The target is large ribosomal subunit protein bL12 from Tropheryma whipplei: MKEDGMAKITTDELIESFKEMTLIELSEFVSKFEEVFKVTAAAPVAAAAAPVEPAAEAAPEKTTFDVILEAAGDKKIQVIKEVRTITGLGLGEAKALVDGVPSKVLEGANKDAADAAKAQLEAAGAQVSVK

The starting antibody Fv, numbered sequentially along each chain, is: VH: QVQLVQSGAEVKKPGSSVKVSCKASGGTFDKALFSWVRQAPGQGLEYLGWIVPYFENTKYNEKFKGRVTITADKSTSTAYMELSSLRSEDTAVYYCAREALHDDDDQEDDDYWGQGTMVTVSS VL: DVVMTQSPLSLPVTLGQPASISCRSSQSLLDSDGDDYVYWFQQRPGQSPRRLIYKGKNRASGVPDRFSGSGSGTDFTLKISRVEAEDVGVYYCMQDYQTPFTFGQGTKLEIK

Structure prediction before any mutation:
């Protein structure tokens, strides 16, 4: 079906063209696409083709993080308070996380949230890792 | 001053889904606890779940087992609750609330509630 | 789940007289720092709920001092020293000691 006088390629035709591209050519296309449309492709293409090995553009940087409480330190009550603030759990459940270290306080958080949670817990004296 | 404004009333058929919005203004959105509470006609209050938007941490009442999804959009300061596979017993007013995360004696924020959203599930 | 049991469920009161509402939890809500993780809410007719009392005994901002909370462990009481017309509504206790957070059944306060 023709559009308003501009040549418009169907989705199927685009896919056939992409099948002929090398990985380098596809990467260059993605860069141009991002520039033209002022977007960052979070890379359905990269995810679909993502090798285990990091490439030069690197494996996509990790976008979700888990925050692990490794040890409560000397101020256990303060750490319980921070866990409750971060998680929204009830007091007893927050206490169980702190008593049961190592324990997962956040799962699947973005980097800023994970870093903030780590900072709050460390300020209370906890040992925390972000993975 | 914090205000929570919810989306309007909805009439739904059994088996469908509803998504209720709760737009917050006048305070910080992301480091508060946002709860969803419902009240069937003539009945008491019941939590569905809650989210802490800044930390992207969500908790659910197991009673609603896989039917409720709570999300937040920090860019619009809006919390959402979606309830799927609706039944007639899901007919209720659904409230969002911004609740104080309970700290030690140093600080206590007030709670704030939306106006409620009536969801009616009928054939 | 923690079950919160209120009594009475209906409370007719003469204007200006005291009122007392009981709430019992199925487990202790007291923590080691001496706080009880119980809360009292008021819902006036046609309105959203409003928190009156947090941590068992502390009045929320803007709540008149005729409201007070007491009790510890599993037994809690909300008292209104002198009931006013604006106090008509349903009162709920709630716990946030354990998820899911749960409410009592509610106590409907009416003026005789």
């Amino acid at each position: 079906m023709k559009e308003d006088g501009m040549a418009k390629i169907t989705t199927d035709e685009l896919i056939e063209s992409f099948k002929e591209m090398t990985l380098i050519e596809l990467s260059e296309f993605v860069s141009k696409f991002e520039e033209v449309f002022k977007v960052t492709a979070a890379a359905p293409v990269a995810a679909a083709a993502a090798p285990v090995e990091p490439a030069a553009e690197a494996a996509p940087e990790k976008t979700t993080f888990d925050v692990i409480l490794e040890a409560a330190g000397d101020k256990k009550i303060q750490v319980i308070k921070e866990v409750r603030t971060i998680t929204g759990l009830g007091l007893g459940e927050a206490k169980a996380l702190v008593d049961g270290v190592p324990s997962k306080v956040l799962e699947g958080a973005n980097k800023d949230a994970a870093d903030a949670a780590k900072a709050q817990l460390e300020a209370a004296g906890a040992q925390v890792s972000v993975k | 001053q914090v205000q929570l404004v919810q989306s309007g009333a909805e009439v739904k058929k059994p088996g469908s889904s509803v998504k209720v919005s709760c737009k917050a203004s006048g305070g910080t959105f992301d480091k508060a606890l946002f709860s969803w509470v419902r009240q069937a006609p003539g009945q008491g209050l019941e939590y569905l779940g809650w989210i802490v938007p800044y930390f992207e941490n969500t908790k659910y009442n197991e009673k609603f087992k896989g039917r409720v999804t709570i999300t937040a959009d920090k860019s619009t300061s809006t919390a959402y609750m979606e309830l799927s596979s609706l039944r007639s017993e899901d007919t209720a007013v659904y409230y969002c609330a911004r609740e104080a995360l309970h700290d030690d004696d140093d600080q206590e924020d007030d709670d704030y509630w939306g106006q409620g959203t009536m969801v009616t599930v009928s054939s | 789940d923690v079950v919160m049991t209120q009594s009475p469920l209906s409370l007719p009161v003469t204007l200006g007289q005291p009122a007392s509402i009981s709430c019992r939890s199925s487990q202790s809500l007291l923590d080691s720092d001496g706080d009880d993780y119980v809360y009292w809410f008021q819902q006036r007719p046609g309105q959203s709920p409003r928190r009156l009392i947090y941590k068992g005994k502390n009045r929320a901002s803007g709540v008149p001092d005729r409201f007070s909370g007491s009790g510890s462990g599993t037994d809690f009481t909300l008292k209104i020293s002198r009931v006013e017309a604006e106090d008509v509504g349903v009162y709920y206790c709630m716990q946030d000691y354990q998820t899911p957070f749960t409410f009592g059944q509610g106590t409907k306060l009416e003026i005789k």

Every structure and binding effect here is predicted by computation rather than measured.

The first mutant combines heavy-chain N57A with light-chain D96Y and Y97I. Originally, Asn57 rests on target Thr87 and Leu106, Asp96 forms a salt bridge with target Arg84, and Tyr97 hydrogen-bonds backbone to backbone with target Leu91 and Gly92. The changes are predicted to destabilize the complex greatly. No reliable binding pose emerges, so the contacts cannot show why.

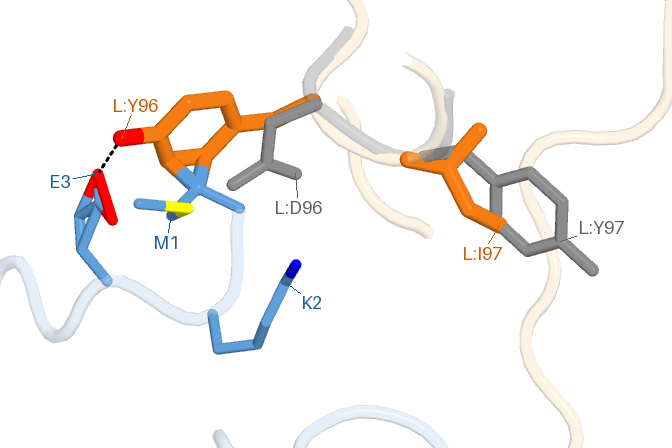
Light-chain D96Y and Y97I, with the old binder overlaid on the new pose, old side chains gray, new ones orange, and target Met1, Lys2 and Glu3 blue. Here and below, any dashes link polar atoms that lie close in one sampled model; the text follows the consensus of the predictions, so the two can differ.

Heavy-chain W50L and D103S are tried with light-chain D96W. Trp50 hydrogen-bonds to the target Gly88 backbone, Asp103 touches target Lys81, and Asp96 pairs with target Arg84. The mutant ranks about level with the parent sequence, which is kept. The new residues make little contact, but new hydrogen bonds from heavy-chain Asn57 and His102 to target Thr87 and Arg84, respectively, may compensate.

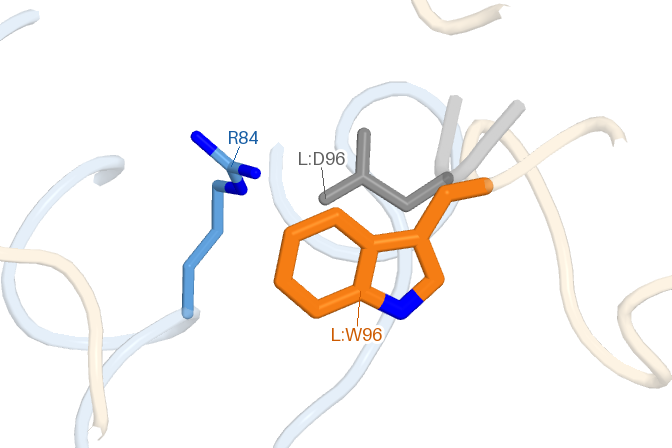
Light-chain D96W beside target Arg84.

Next come heavy-chain Y54I and E56G with light-chain D31S. Tyr54 lies against target Ala116, Glu56 hydrogen-bonds to target Asn110, and Asp31 touches target Leu91. This mutant probably ranks worse. Ser31 preserves its contact, but Ile54 only grazes target Ala113 and Gly56 has no steady partner, suggesting a looser hold on that helix.

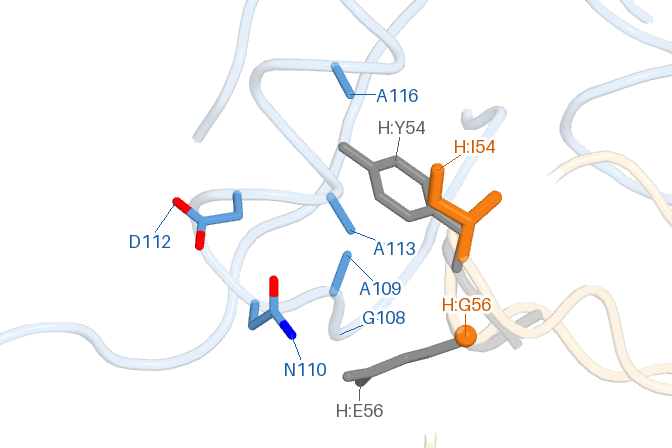
Heavy-chain Y54I and E56G near target Asn110, Ala113 and Ala116.

Heavy-chain N57S accompanies light-chain D31S and Q98M. Asn57 contacts target Thr87 and Leu106, Asp31 meets target Leu91, and Gln98 brushes target Gly90 and Glu93. The mutant comes out far ahead in the prediction and becomes the parent sequence. Ser57 hydrogen-bonds to the target Ile86 backbone, Met98 lies across target Gly92 and Glu93, and light-chain Asp96 gains a backbone hydrogen bond with target Leu91. A small hydroxyl side chain plausibly suits the backbone at this helix end, although no single change can be credited.

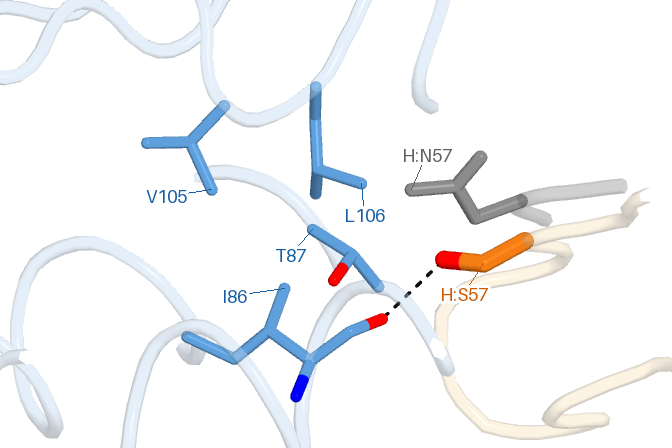
Heavy-chain N57S with target Ile86, Thr87 and Leu106.

The next changes are heavy-chain V52I, Y54I and H102S. Val52 skims target Thr85 through Gly88, Tyr54 covers target Ala116, and His102 touches target Thr85. Together they are predicted to impair binding. All three replacements make only glancing contact, and heavy-chain Trp50 loses its hydrogen bond to target Gly88, which may explain the decline.

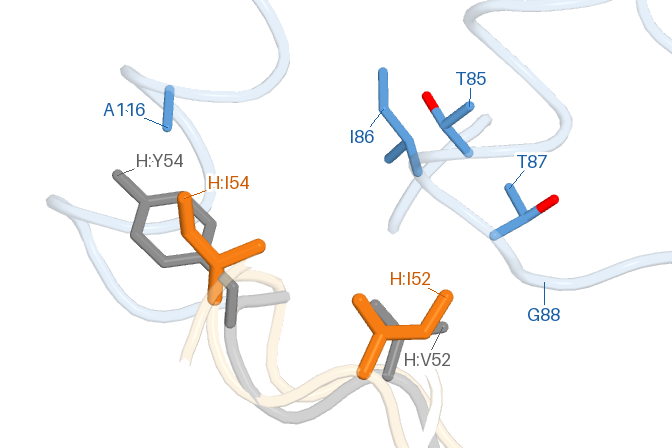
Heavy-chain V52I and Y54I with target Thr85 through Gly88 and Ala116.

Heavy-chain Y54I is then paired with light-chain M98Q, replacing the ring on target Ala116 and the methionine on target Gly92 and Glu93. The pair ranks worse. Ile54 scarcely reaches target Ala113, and Gln98 retains only the Glu93 contact, so reduced packing at either site could be responsible.

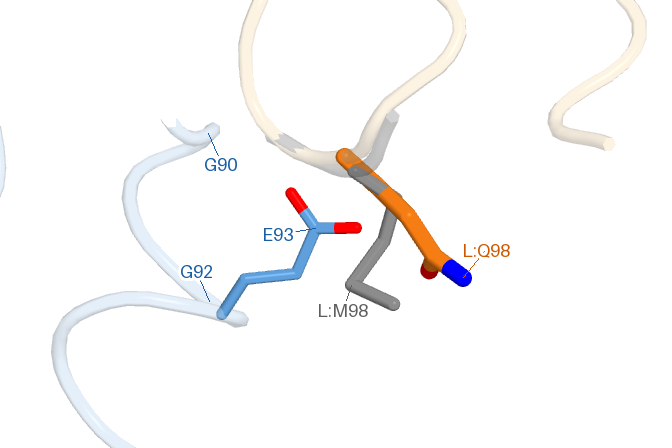
Light-chain M98Q beside target Gly90, Gly92 and Glu93.

Heavy-chain D103W joins light-chain D96E and M98R. Asp103 grazes target Lys81, Asp96 pairs with target Arg84, and Met98 covers target Gly92 and Glu93. The mutant comes out slightly behind in the prediction. Glu96 keeps the salt bridge and Trp103 hydrogen-bonds to target Glu82, but packing against target Gly88, Gly92 and Ala113 diminishes, perhaps outweighing the gains.

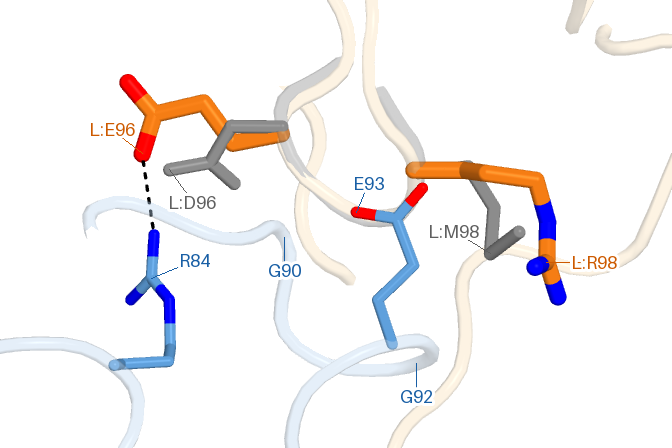
Light-chain D96E and M98R with target Arg84, Gly92 and Glu93.

Heavy-chain V52I, L101I and H102S surround target Thr85, which Val52 brushes and Leu101 and His102 press against. They are predicted to destabilize the complex slightly. Ile52 now meets target Thr87 and Ile101 stays on target Thr85, but Ser102 has no steady contact. That loss, with a shift in the hydrogen bonding of heavy-chain Trp50, may offset the added packing.

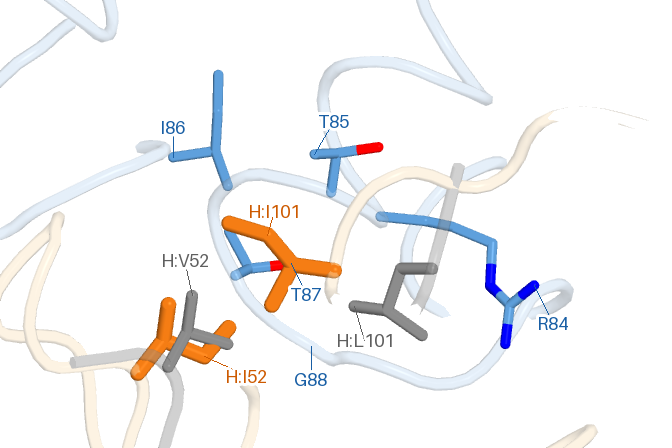
Heavy-chain V52I and L101I near target Arg84 through Gly88.

Heavy-chain L33K and V52I replace two residues in light contact with the region around target Gly88. The pair is predicted to improve binding and is carried forward. Ile52 remains peripheral, while Lys33 hydrogen-bonds to the target Gly88 backbone as heavy-chain Trp50 gives up that bond. Lysine's long, flexible side chain probably suits the job of bringing a donor to this loop, though its effect is not isolated.

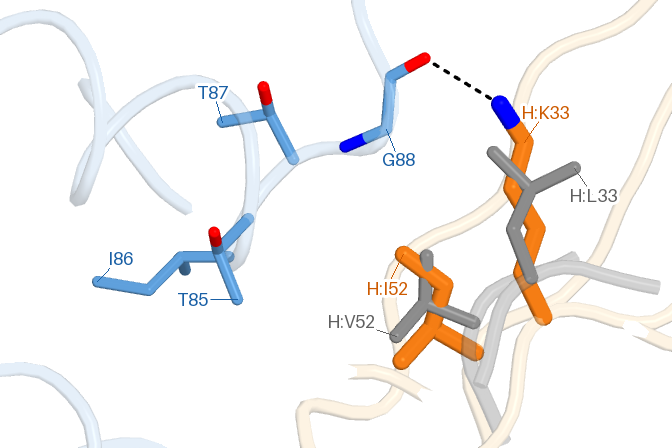
Heavy-chain V52I and L33K beside target Thr85 through Gly88.

Heavy-chain W50S and S57L are combined with light-chain Y37W. Trp50 and Ser57 hydrogen-bond to the target backbone at Thr87 and Ile86, respectively, while Tyr37 rests on target Arg84 and Leu91. The mutant ranks far worse, and its pose is too uncertain to interpret. Lost hydrogen bonds and crowding by the larger leucine and tryptophan are possible causes.

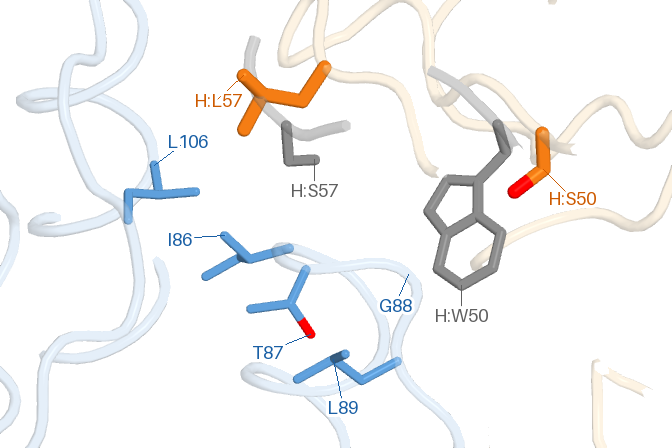
Heavy-chain S57L and W50S near target Ile86 through Leu89 and Leu106.

Light-chain D36N and M98E alter an aspartate with no steady target contact and the methionine against target Glu93. They are predicted to impair binding. Glu98 hardly touches the target, and light-chain Asp33 loses its salt bridge with target Lys81. Repulsion between the new glutamate and target Glu93 may contribute.

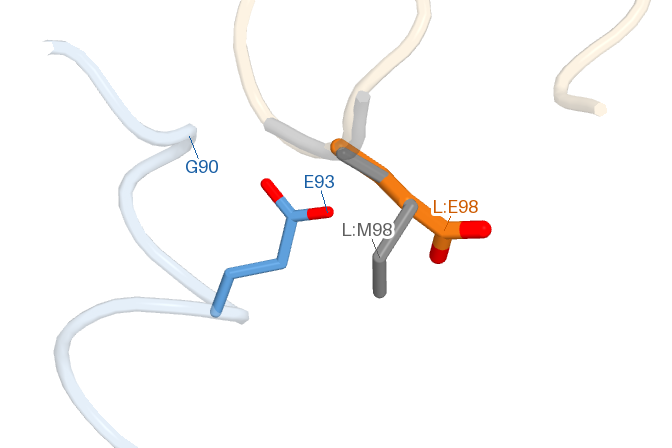
Light-chain M98E with target Gly90 and Glu93.

Heavy-chain W50S and D104T come with light-chain D96W. Trp50 engages target Thr87 and Gly88, Asp104 has no steady partner, and Asp96 bonds with target Arg84 and Leu91. The mutant falls far behind in the prediction. Ser50 and Thr104 lack steady contact, and Trp96 forfeits the salt bridge. Since D96W is tolerated in the earlier W50L mutant, the cost seems to depend on the surrounding sequence.

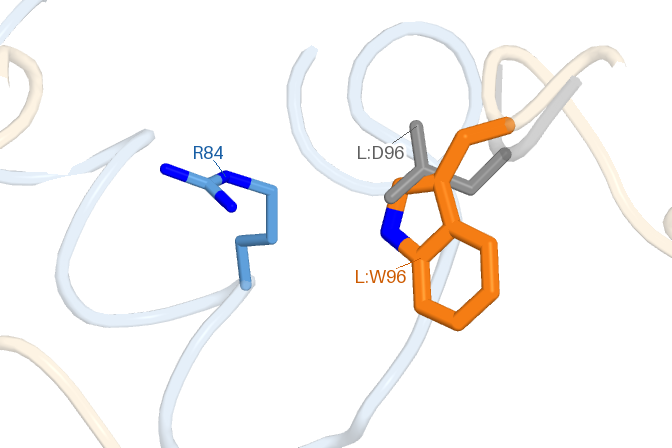
Light-chain D96W and target Arg84.

Heavy-chain Y54I, E56G and E99H follow. Tyr54 sits on target Ala116, Glu56 engages target Asn110 and Ala113, and Glu99 has no steady target contact. Predicted binding is essentially unchanged, and the parent sequence stays. The replacements touch little, but heavy-chain Leu101 gains a hydrogen bond to target Thr85 and heavy-chain Asp103 a salt bridge with target Arg84, possibly balancing the losses.

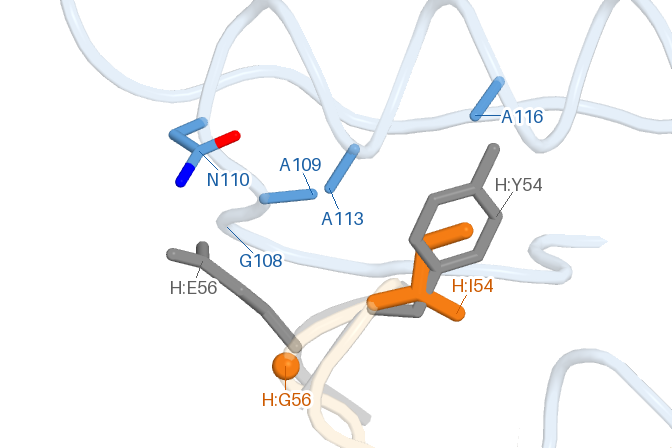
Heavy-chain E56G and Y54I with target Asn110, Ala113 and Ala116.

Heavy-chain E56G and T58I are tried with light-chain M98Q. Glu56 hydrogen-bonds to target Asn110, Thr58 has no steady target contact, and Met98 leans on target Glu93. The mutant is predicted to stabilize the complex and becomes the parent sequence. Neither Gly56 nor Ile58 holds the target, while Gln98 adds a hydrogen bond to target Glu93. An amide suits a carboxylate partner, but M98Q also appears in an earlier mutant that ranks worse, so any benefit probably depends on context.

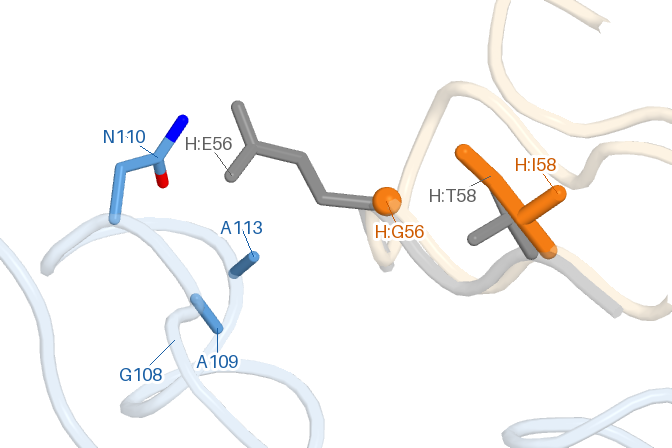
Heavy-chain E56G and T58I near target Gly108 through Asn110 and Ala113.

Heavy-chain Y54I and L101I accompany light-chain S32D. Tyr54 contacts target Ala116, Leu101 contacts target Thr85, and Ser32 skims target Ile77. The mutant ranks about the same and is not kept. Ile101 adds a backbone hydrogen bond to target Thr85, while Ile54 and Asp32 make faint contact and heavy-chain Lys33 loses its bond to target Gly88. These effects may cancel.

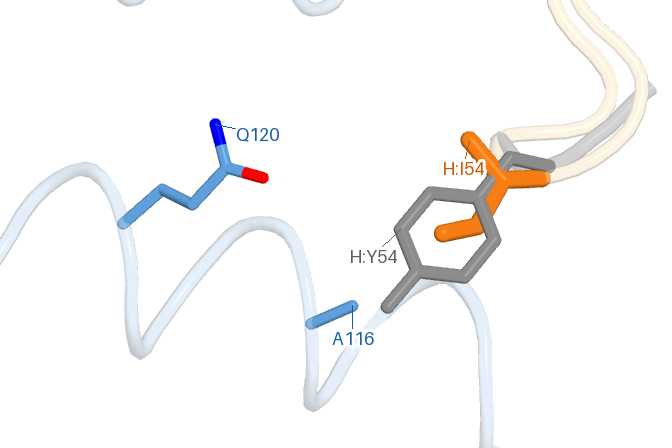
Heavy-chain Y54I beside target Ala116 and Gln120.

The best design carries heavy-chain L33K, V52I, E56G, N57S and T58I and light-chain D31S, with light-chain Gln98 restored. It ranks far better than the start, with a confidently predicted interface: VH: QVQLVQSGAEVKKPGSSVKVSCKASGGTFDKAKFSWVRQAPGQGLEYLGWIIPYFGSIKYNEKFKGRVTITADKSTSTAYMELSSLRSEDTAVYYCAREALHDDDDQEDDDYWGQGTMVTVSS VL: DVVMTQSPLSLPVTLGQPASISCRSSQSLLSSDGDDYVYWFQQRPGQSPRRLIYKGKNRASGVPDRFSGSGSGTDFTLKISRVEAEDVGVYYCMQDYQTPFTFGQGTKLEIK

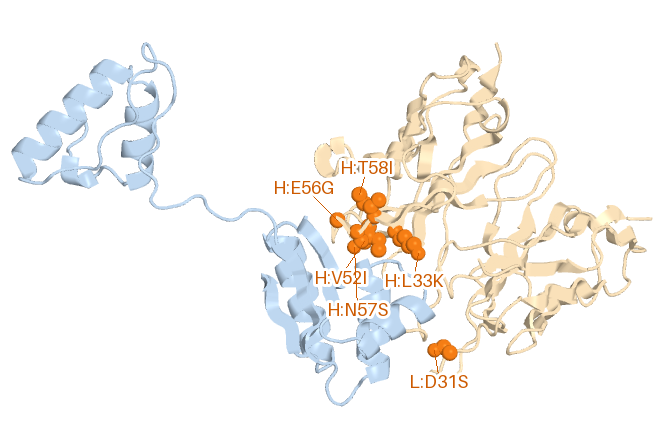
The final complex, with the target pale blue, the binder pale orange, and side chains that differ from the start as orange spheres.

The predictions favor a binder that grips target Arg84 through Glu93, with hydrogen bonds to the backbone and packing around the leucines. On the heavy chain, they favor a long donor such as Lys33 at target Gly88, bulky Trp50 alongside it, and small, polar Ser57 at target Ile86. Heavy-chain Phe55 covers the nonpolar patch of target Ile86, Leu106, Ala116 and Ala117, flanked by heavy-chain Tyr54, whose replacement by isoleucine never accompanies a gain.

On the light chain, aromatic Tyr37, Tyr97 and Phe101 pack around target Leu89 and Leu91. Acidic Asp33 and Asp96 complement target Lys81 and Arg84, while neutral donors Gln98 and Thr99 meet target Glu93. Although the evidence comes from combined changes, the predictions argue against an acid at light-chain 98, a nonpolar residue at heavy-chain 57, serine at heavy-chain 50 or 102, and, in most contexts tried, an aromatic residue at light-chain 96.